Nanobody replacements against a hemerythrin domain-containing protein

The target is a hemerythrin domain-containing protein with the sequence: MCFYCGCREIPLLRDYIAEHERVTDLGADLTKALRQDDLPTATHLLADIAAKLEDHWRGEEGGLFTAMREEDGYAEYIDKLIEEHRELRDLMATADLATNRDRELIIAAMDELTDHIAKEEDGLFPASLTALTGDQWERAMSAWQRAHGHDARSGQEHVRHGEFG

The starting nanobody, numbered sequentially and not by an antibody scheme, is: EVQLVESGGGVVQPGGSLRLSCAASGFTISDFFMSWVRQAPGKGPEWVSSISGTLGIILYADSVKGRFTISRDNSKNTLYLQMNSLRPEDTALYYCAKEAGPRRQNYDYSSQGTLVTVSS

Structure prediction before any mutation:
């Protein structure tokens, strides 16, 4: 997480960061449940995390990632981040928590999610502040709003952080 | 054409070490979940270790944890298994495999295998 770039104060980026913090907290809870052999709690948390990450990634991939991919030198970097989304999605969707191997896999995946988030917050988000135009920002914000059930052309209420949690 | 070719098997005394190699062609190993599997005489296949694609998550069967190390060299498109502190029960045909899809242990390609014999 970048403390020096002001990303937490920038619309859209602050919303992504809030989403990151929520799933990271849930990931810590999931890891705890797995280590305590609390499989009902772990199953519920895994499903909740997977659903929240799908909405989050739809907002990223349709928004900021699409805009950044257009910029010189960023296409490969963005494609790598999208592939990490795909791999994490697949691991979470296919895990059998009745097996010790898949419990260990999910614990490791939650650690990798933290590293993935750091690439976005410490690398991509600061880069986007210098690389993107105002029109690109507006399109990215509209895509995020659509991924969270809002029409960008209406004056409807803001999505609250609590609704994501 | 997808091919997996392993090498490095042989006969070793208990407590010894071997390093297995698995050279891949026709695909990039770092894009896929790759595994080492072994089959002891008269037994079914047993998963040994895996390394995931982009994320590089590493997993081991409990029976080999702390003794075996999976790795890959992307410049050589090659998967490795370093086996230390070998025991007679590690005797098996070892092969590497590429996972086909999202379900674990659903392999679409595998090597023919290299025999590891641990005997005093």
């Amino acid at each position: 997480m970048c403390f020096y770039c002001g990303c937490r104060e920038i619309p859209l980026l602050r919303d992504y960061i809030a989403e990151h913090e929520r799933v990271t907290d849930l990931g810590a809870d999931l890891t705890k449940a797995l280590r305590q052999d609390d499989l009902p709690t772990a199953t519920h948390l895994l499903a909740d995390i997977a659903a929240k990450l799908e909405d989050h990634w739809r907002g990223e991939e349709g928004g900021l990632f699409t805009a950044m991919r257009e910029e010189d030198g960023y296409a490969e970097y963005i494609d790598k981040l999208i592939e990490e989304h795909r791999e994490l999605r697949d691991l979470m969707a296919t895990a059998d928590l009745a097996t010790n191997r898949d419990r260990e896999l999910i614990i490791a995946a939650m650690d990798e999610l933290t590293d993935h988030i750091a690439k976005e917050e410490d690398g991509l988000f600061p880069a986007s502040l210098t690389a993107l135009t105002g029109d690109q920002w507006e399109r990215a914000m509209s895509a995020w709003q659509r991924a969270h059930g809002h029409d960008a052309r209406s004056g409807q209420e803001h999505v609250r952080h609590g609704e994501f949690g | 054409e997808v091919q997996l070719v392993e090498s490095g098997g042989g006969v070793v005394q208990p407590g010894g070490s071997l390093r297995l190699s698995c050279a891949a062609s026709g695909f990039t190993i770092s894009d896929f979940f790759m595994s080492w599997v072994r089959q002891a005489p008269g037994k079914g296949p047993e998963w040994v270790s895996s390394i995931s694609g982009t994320l590089g998550i590493i997993l081991y069967a409990d029976s080999v944890k702390g003794r075996f190390t999976i790795s890959r060299d992307n410049s050589k498109n090659t998967l490795y298994l370093q086996m230390n502190s070998l025991r007679p029960e590690d005797t098996a045909l070892y092969y590497c495999a590429k996972e086909a899809g999202p379900r674990r242990q659903n392999y679409d390609y595998s090597s023919q295998g290299t025999l590891v014999t641990v005997s005093s």

The structures and binding effects described here are computed, so they are plausible estimates and not measurements.

The first variant changes binder Phe33 to Val in CDR1 and Leu59 to Trp just beyond CDR2. In the starting design, which is the initial reference, Phe33 rests on target Leu91 and Leu105, and Leu59 on target Glu104 and Leu105. The predicted effect is strongly negative. No reliable binding geometry emerges, and the loss of the ring at 33 cannot be separated from the added bulk at 59.

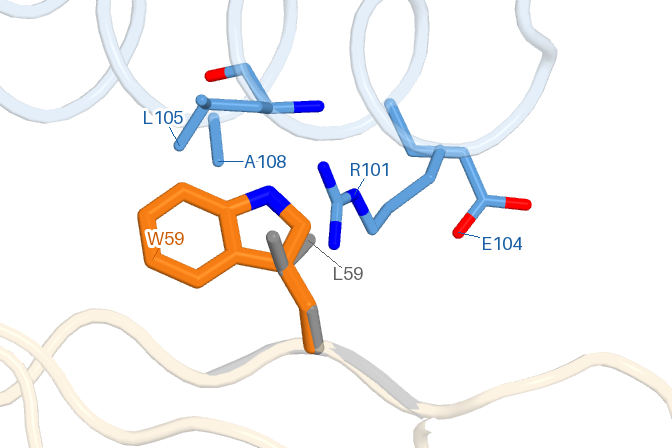
Leu59 to Trp, laid onto the reference pose, is shown with the old side chain gray, the new one orange, and target Arg101, Glu104, Leu105 and Ala108 blue. Throughout, dashed lines are the polar contacts of just the one model drawn; the description keeps to bonds found in a majority of the models.

Binder Phe33 to Leu is next paired with Gly53 to Asp in CDR2, where the glycine backbone hydrogen-bonds to target Glu87. This variant is predicted to bind far worse, and its placement is uncertain. A carboxylate beside Glu87 would plausibly be repelled, although leucine may also be a poor substitute for the ring.

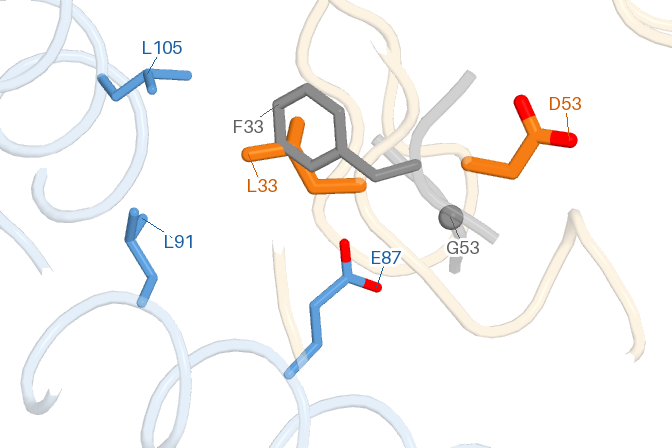
Phe33 to Leu and Gly53 to Asp are shown with target Glu87, Leu91 and Leu105.

Another variant changes binder Ser52 to Arg and, in CDR3, Gln105 to Trp. The serine hydrogen-bonds to target Glu87, and the glutamine lies against target Arg101. Predicted binding is much worse, with no well-defined complex. Arginine complements the glutamate in charge but may be too long for the serine's place, and the tryptophan could equally be responsible.

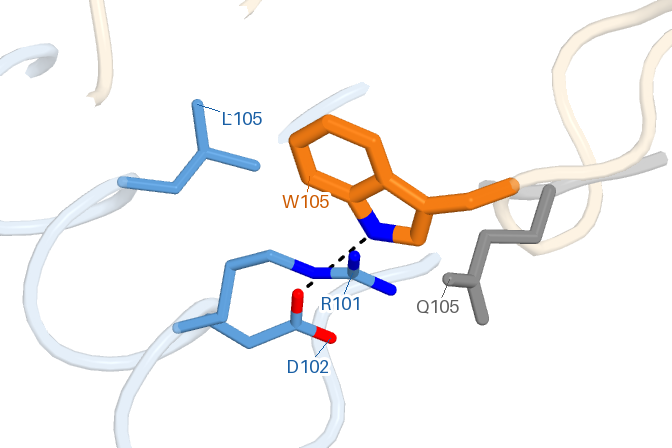
Binder Gln105 to Trp is shown with target Arg101, Asp102 and Leu105.

Binder Ser50, at the foot of CDR2, has no persistent contact with the target. Changing Ser50 to Thr has a positive predicted effect, and this variant becomes the reference. The threonine only grazes target Arg101 and Leu105. Elsewhere, binder Phe33 gains contact with target Glu87, while binder Ser52 loses its bond to that residue and binder Ile57 leaves target Leu105. One close pairing of like charges disappears and another appears. The added methyl group may shift how the nanobody sits, but these mixed changes do not clearly explain the gain.

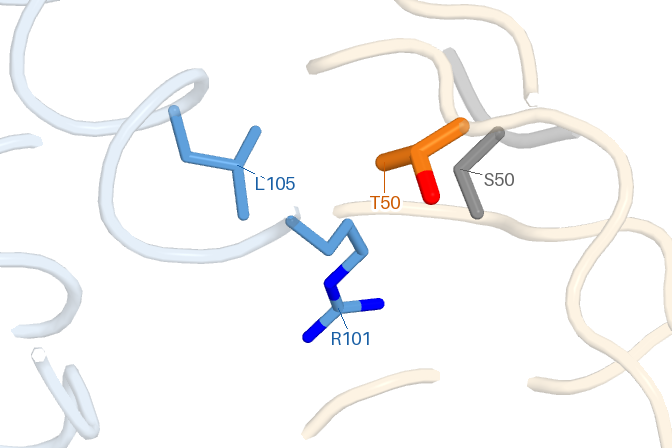
Ser50 to Thr is shown with target Arg101 and Leu105.

At the base of CDR3, binder Glu99 to Trp replaces a residue that forms a salt bridge with target Arg101. The variant is predicted to bind far worse and cannot be placed with confidence. It gives up a charge pair, and these surroundings may offer no room for an indole ring.

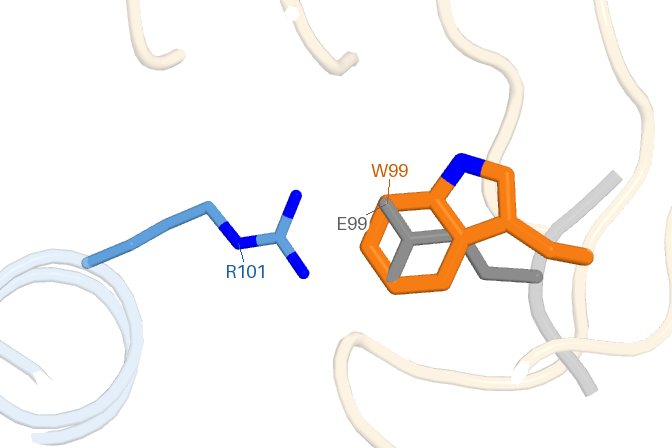
Glu99 to Trp is shown with target Arg101.

Two binder neighbours in CDR2 then change together, Gly53 to Pro and Thr54 to Ile. Both old residues hydrogen-bond through their backbones to target Glu87, and the threonine also touches target Glu83. The predicted effect is positive, and both replacements pass into the reference. Pro53 lies against Glu87, while Ile54 keeps its backbone bond and spreads over target Glu83, Glu84 and Glu87. Binder Ser52 and Ile57 recover their lost contacts, and binder Asp31 loses both an unfavourable approach to target Glu83 and a backbone bond to target Arg86. Proline may stiffen the loop while isoleucine covers the nonpolar stems of the glutamates, but neither can be credited alone.

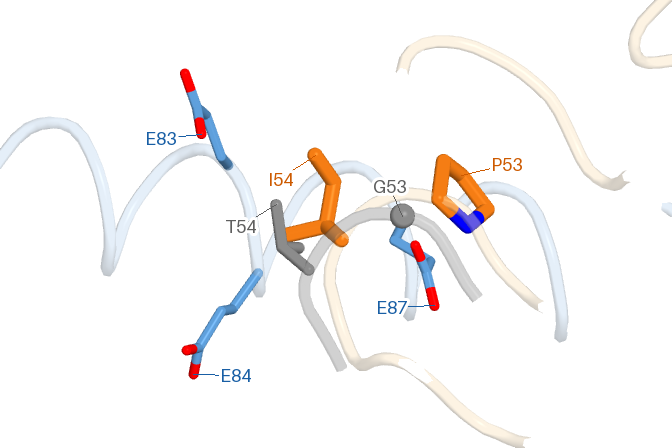
Gly53 to Pro and Thr54 to Ile are shown with target Glu83, Glu84 and Glu87.

The next variant changes binder Ile54 to Leu, over those three glutamates, and Ile57 to Met, where isoleucine touches target Leu105, Ala108, Ala109 and Glu112. It is predicted to bind much worse. Leu54 retains the backbone bond to target Glu87 but no longer packs against it, and Met57 misses target Leu105. Binder Phe33 and Leu55 also lose contact with target Glu87 and Glu112, respectively. Isoleucine's branch close to the backbone may give a snugger fit at one or both positions.

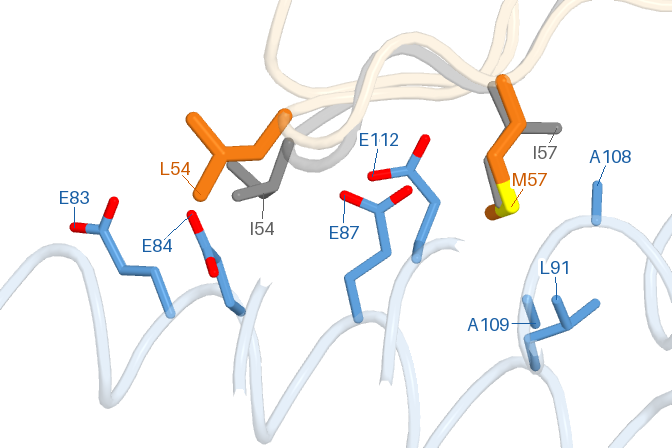
Ile54 to Leu and Ile57 to Met are shown with target Glu83, Glu84, Glu87, Ala108, Ala109 and Glu112.

Binder Glu99 to Trp is tried again, now with Pro53 and Ile54 present, and again removes the salt bridge to target Arg101. The predicted effect is strongly negative, leaving no dependable pose. The altered CDR2 loop is evidently not enough to accommodate the tryptophan.

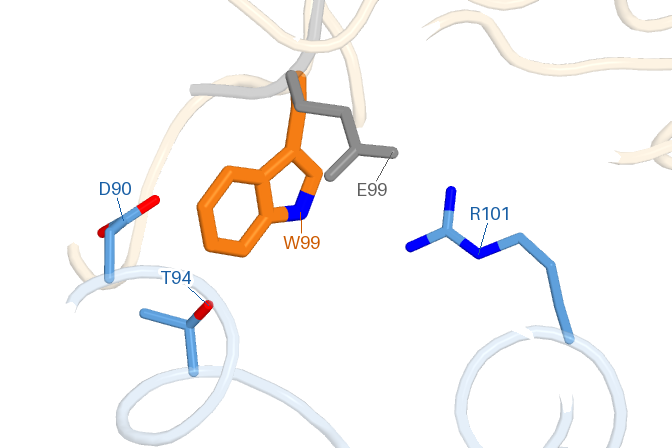
Glu99 to Trp is laid onto the reference pose beside target Asp90, Thr94 and Arg101.

A further variant combines binder Leu59 to Val with Glu99 to Trp. The leucine touches target Glu104 and Leu105, close to the glutamate's partner, target Arg101. This variant is predicted to bind better and becomes the reference. Val59 keeps both of the leucine's contacts, and Trp99 lies against target Arg101 and Leu105. Target Glu104 gains packing from binder Trp47 and a salt bridge from binder Lys65, and binder Ile54 gains a backbone bond to target Lys80. In exchange, binder Phe33 and Ile57 leave Leu105, and binder Thr50 loses a hydrogen bond it had acquired to Arg101.

Since the tryptophan alone is strongly unfavourable in the same background, its effect depends on position 59. The shorter valine probably leaves room around target Leu105 for the ring, whose flat face also suits an arginine. Valine is not tested alone, so the tryptophan's share of the gain is unknown.

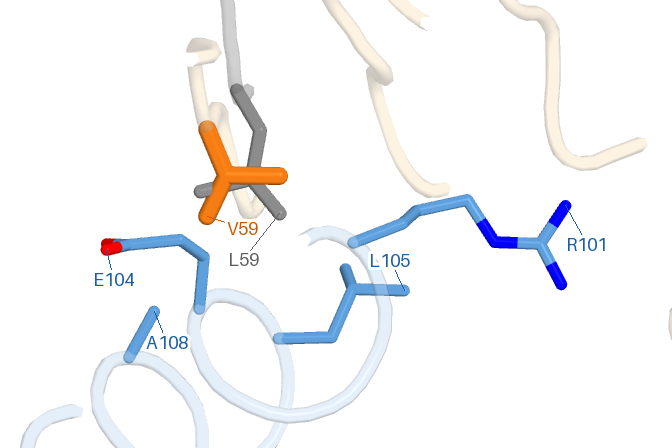
Leu59 to Val is shown with target Arg101, Glu104, Leu105 and Ala108.

Binder Ile54 to Asn puts a polar amide where isoleucine covers target Glu83, Glu84 and Glu87. Predicted binding is far worse, and no clear arrangement is found. The two residues are similar in size, which suggests that nonpolar surface or shape matters here.

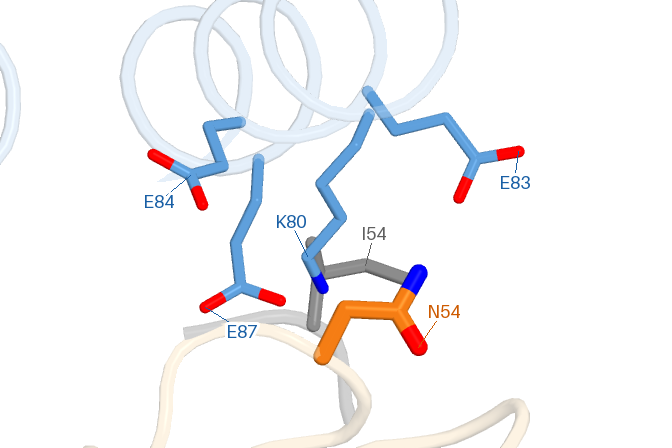
Ile54 to Asn is laid onto the reference pose beside target Lys80, Glu83, Glu84 and Glu87.

Changing binder Phe33 to Ala removes the ring that now rests on target Glu87 and Leu91. The predicted effect is large and negative. The complex is poorly defined, presumably because a methyl group cannot fill the vacated space.

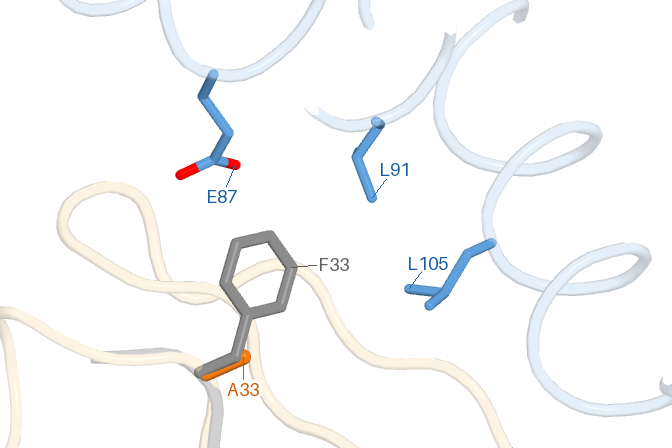
Phe33 to Ala is laid onto the reference pose beside target Glu87, Leu91 and Leu105.

Binder Val59 to Tyr comes together with Arg103 to Trp in CDR3. The valine contacts target Glu104 and Leu105, and the arginine lies along target Asp90 in a salt bridge. The variant is predicted to bind far worse and has no settled position. Crowding at 59, loss of the charge pair, or both could account for this.

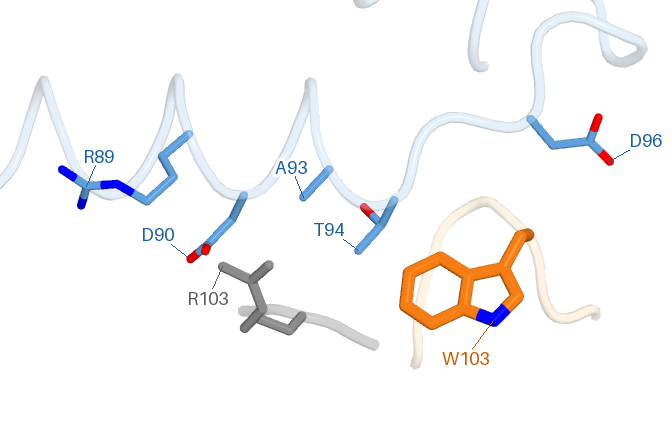
Arg103 to Trp is laid onto the reference pose beside target Arg89, Asp90, Ala93, Thr94 and Asp96.

Binder Pro53 to Gly and Val59 to Leu restore two starting residues, at positions touching target Glu87 and target Glu104 and Leu105, respectively. The predicted effect is strongly negative, with no trustworthy geometry. The result fits the proposed conflict between binder Leu59 and Trp99, though a more flexible CDR2 may contribute.

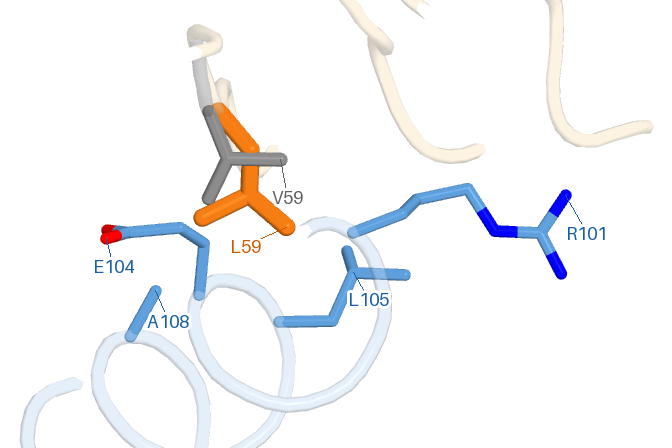
Val59 to Leu is laid onto the reference pose beside target Arg101, Glu104, Leu105 and Ala108.

Binder Ile54 to Arg brings a positive charge to the three target glutamates that isoleucine contacts. This variant is predicted to bind much worse, and its contacts cannot be assigned. Compact packing seems to count for more than opposite charge, and nearby target Lys80 might repel the arginine.

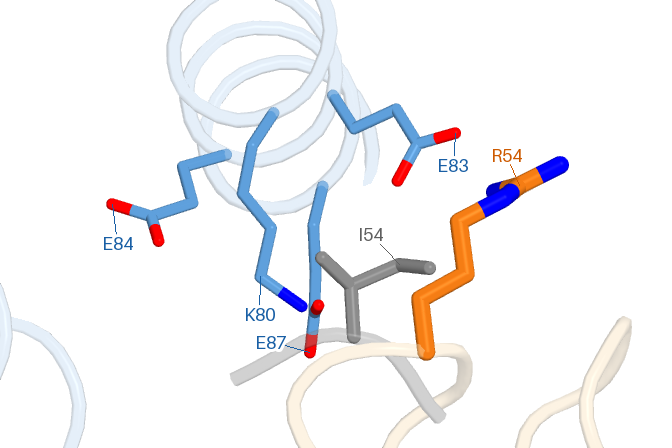
Ile54 to Arg is shown with target Lys80, Glu83, Glu84 and Glu87.

With binder Phe33 to Ile, a branched aliphatic group replaces the ring on target Glu87 and Leu91. Predicted binding is far worse, without a convincing pose. Hydrophobicity alone appears insufficient, and the ring's reach and flatness probably matter.

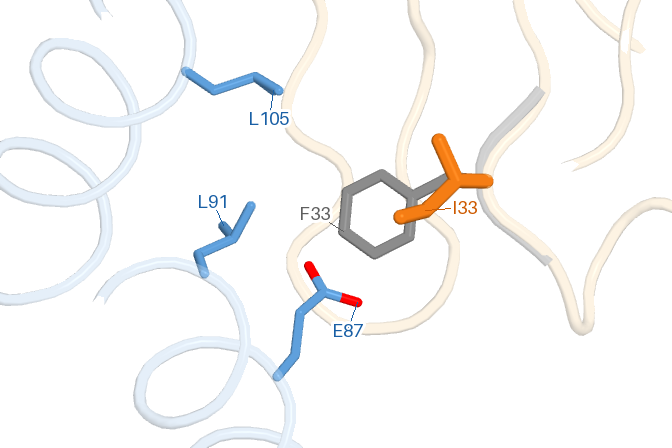
Phe33 to Ile is laid onto the reference pose beside target Glu87, Leu91 and Leu105.

Binder Ile54 to Gly removes the side chain covering the target glutamates, at a position with backbone bonds to target Lys80 and Glu87. The predicted effect is strongly negative, and the binding mode is unresolved. Backbone bonding alone is apparently not enough, and glycine may also loosen the loop.

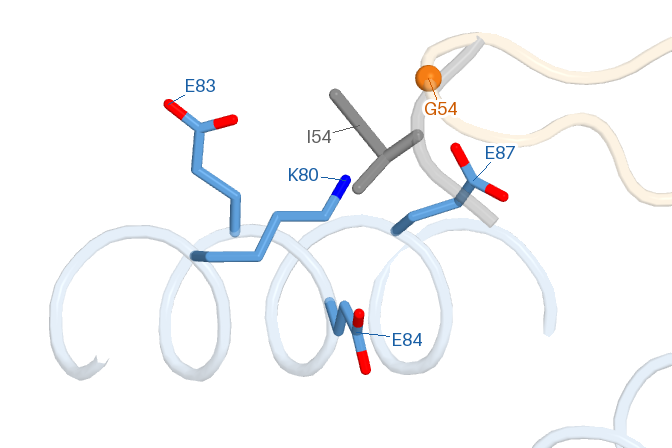
Ile54 to Gly is laid onto the reference pose beside target Lys80, Glu83, Glu84 and Glu87.

Binder Leu55 to Tyr enlarges a CDR2 residue that sits among target Glu84, Glu87, Leu88 and Glu112 and makes a backbone bond to Glu87. The variant is predicted to bind far worse and finds no reliable seat. The long phenol group probably does not fit this niche between helices.

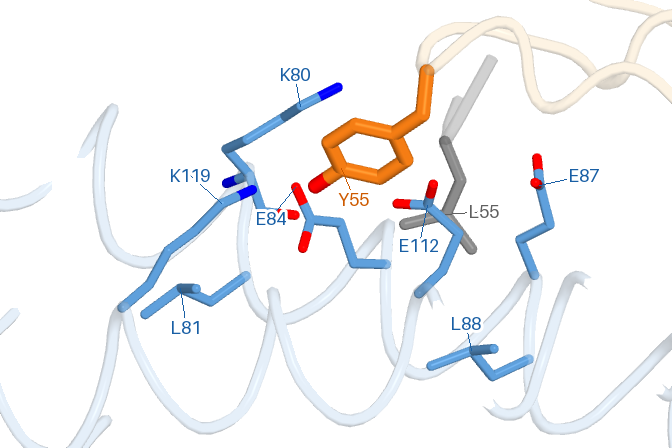
Leu55 to Tyr is laid onto the reference pose among target residues including Glu84, Glu87, Leu88 and Glu112.

Binder Leu55 to Ile, in the same niche, is combined with Arg103 to Lys at the salt bridge with target Asp90. The predicted effect is large and negative, and the pose is uncertain. Hydrophobicity and charge are both preserved, so the likely cause is the altered branching at 55, the missing guanidinium group at 103, or both.

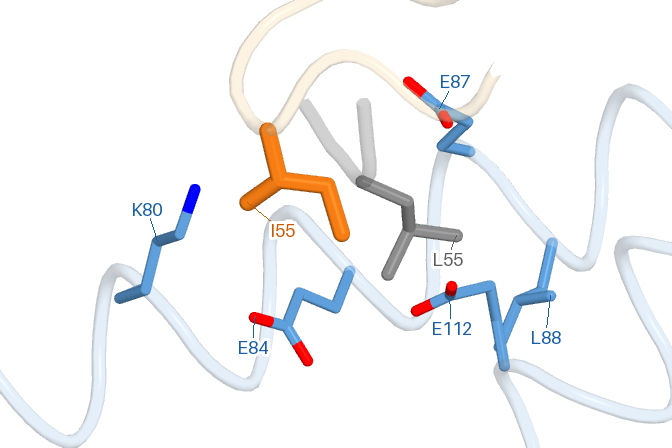
Leu55 to Ile is laid onto the reference pose beside target Lys80, Glu84, Glu87, Leu88 and Glu112.

The best design overall carries Ser50 to Thr, Gly53 to Pro, Thr54 to Ile, Leu59 to Val and Glu99 to Trp. It is predicted to bind far better than the starting nanobody, through a confidently modelled interface. Its sequence is: EVQLVESGGGVVQPGGSLRLSCAASGFTISDFFMSWVRQAPGKGPEWVSTISPILGIIVYADSVKGRFTISRDNSKNTLYLQMNSLRPEDTALYYCAKWAGPRRQNYDYSSQGTLVTVSS

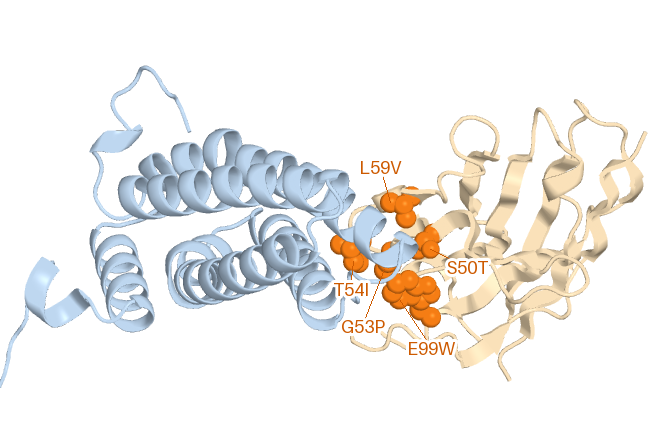
The whole final complex is shown with the target pale blue, the binder pale orange and the side chains that differ from the start as orange spheres.

On this largely helical, acid-rich surface, the predictions favour closely fitted nonpolar side chains supported by specific polar bonds. Target Glu87 is central, accepting hydrogen bonds from binder Ser52 and the backbone at 54 and 55. Around it, the preferred binder has an aromatic ring at 33, proline at 53, isoleucine at 54 and leucine at 55, with isoleucine at 57 covering target Ala108 and Ala109. Near target Arg101 and Leu105, the predictions favour threonine at binder position 50 and a small valine at 59 paired with tryptophan at 99. Binder Arg103 and Lys65 supply salt bridges to target Asp90 and Glu104, while binder Trp47, Gln105 and Tyr107 help surround target Arg101.

The predictions argue most directly against smaller or aliphatic residues at binder position 33, against asparagine, arginine or glycine at 54, and against tyrosine at 55. They also disfavour Trp99 alongside Leu59 and, from paired replacements only, large aromatic residues at 59. Neither a positive charge aimed at the target's glutamates nor a seemingly conservative exchange can be assumed to preserve the predicted fit.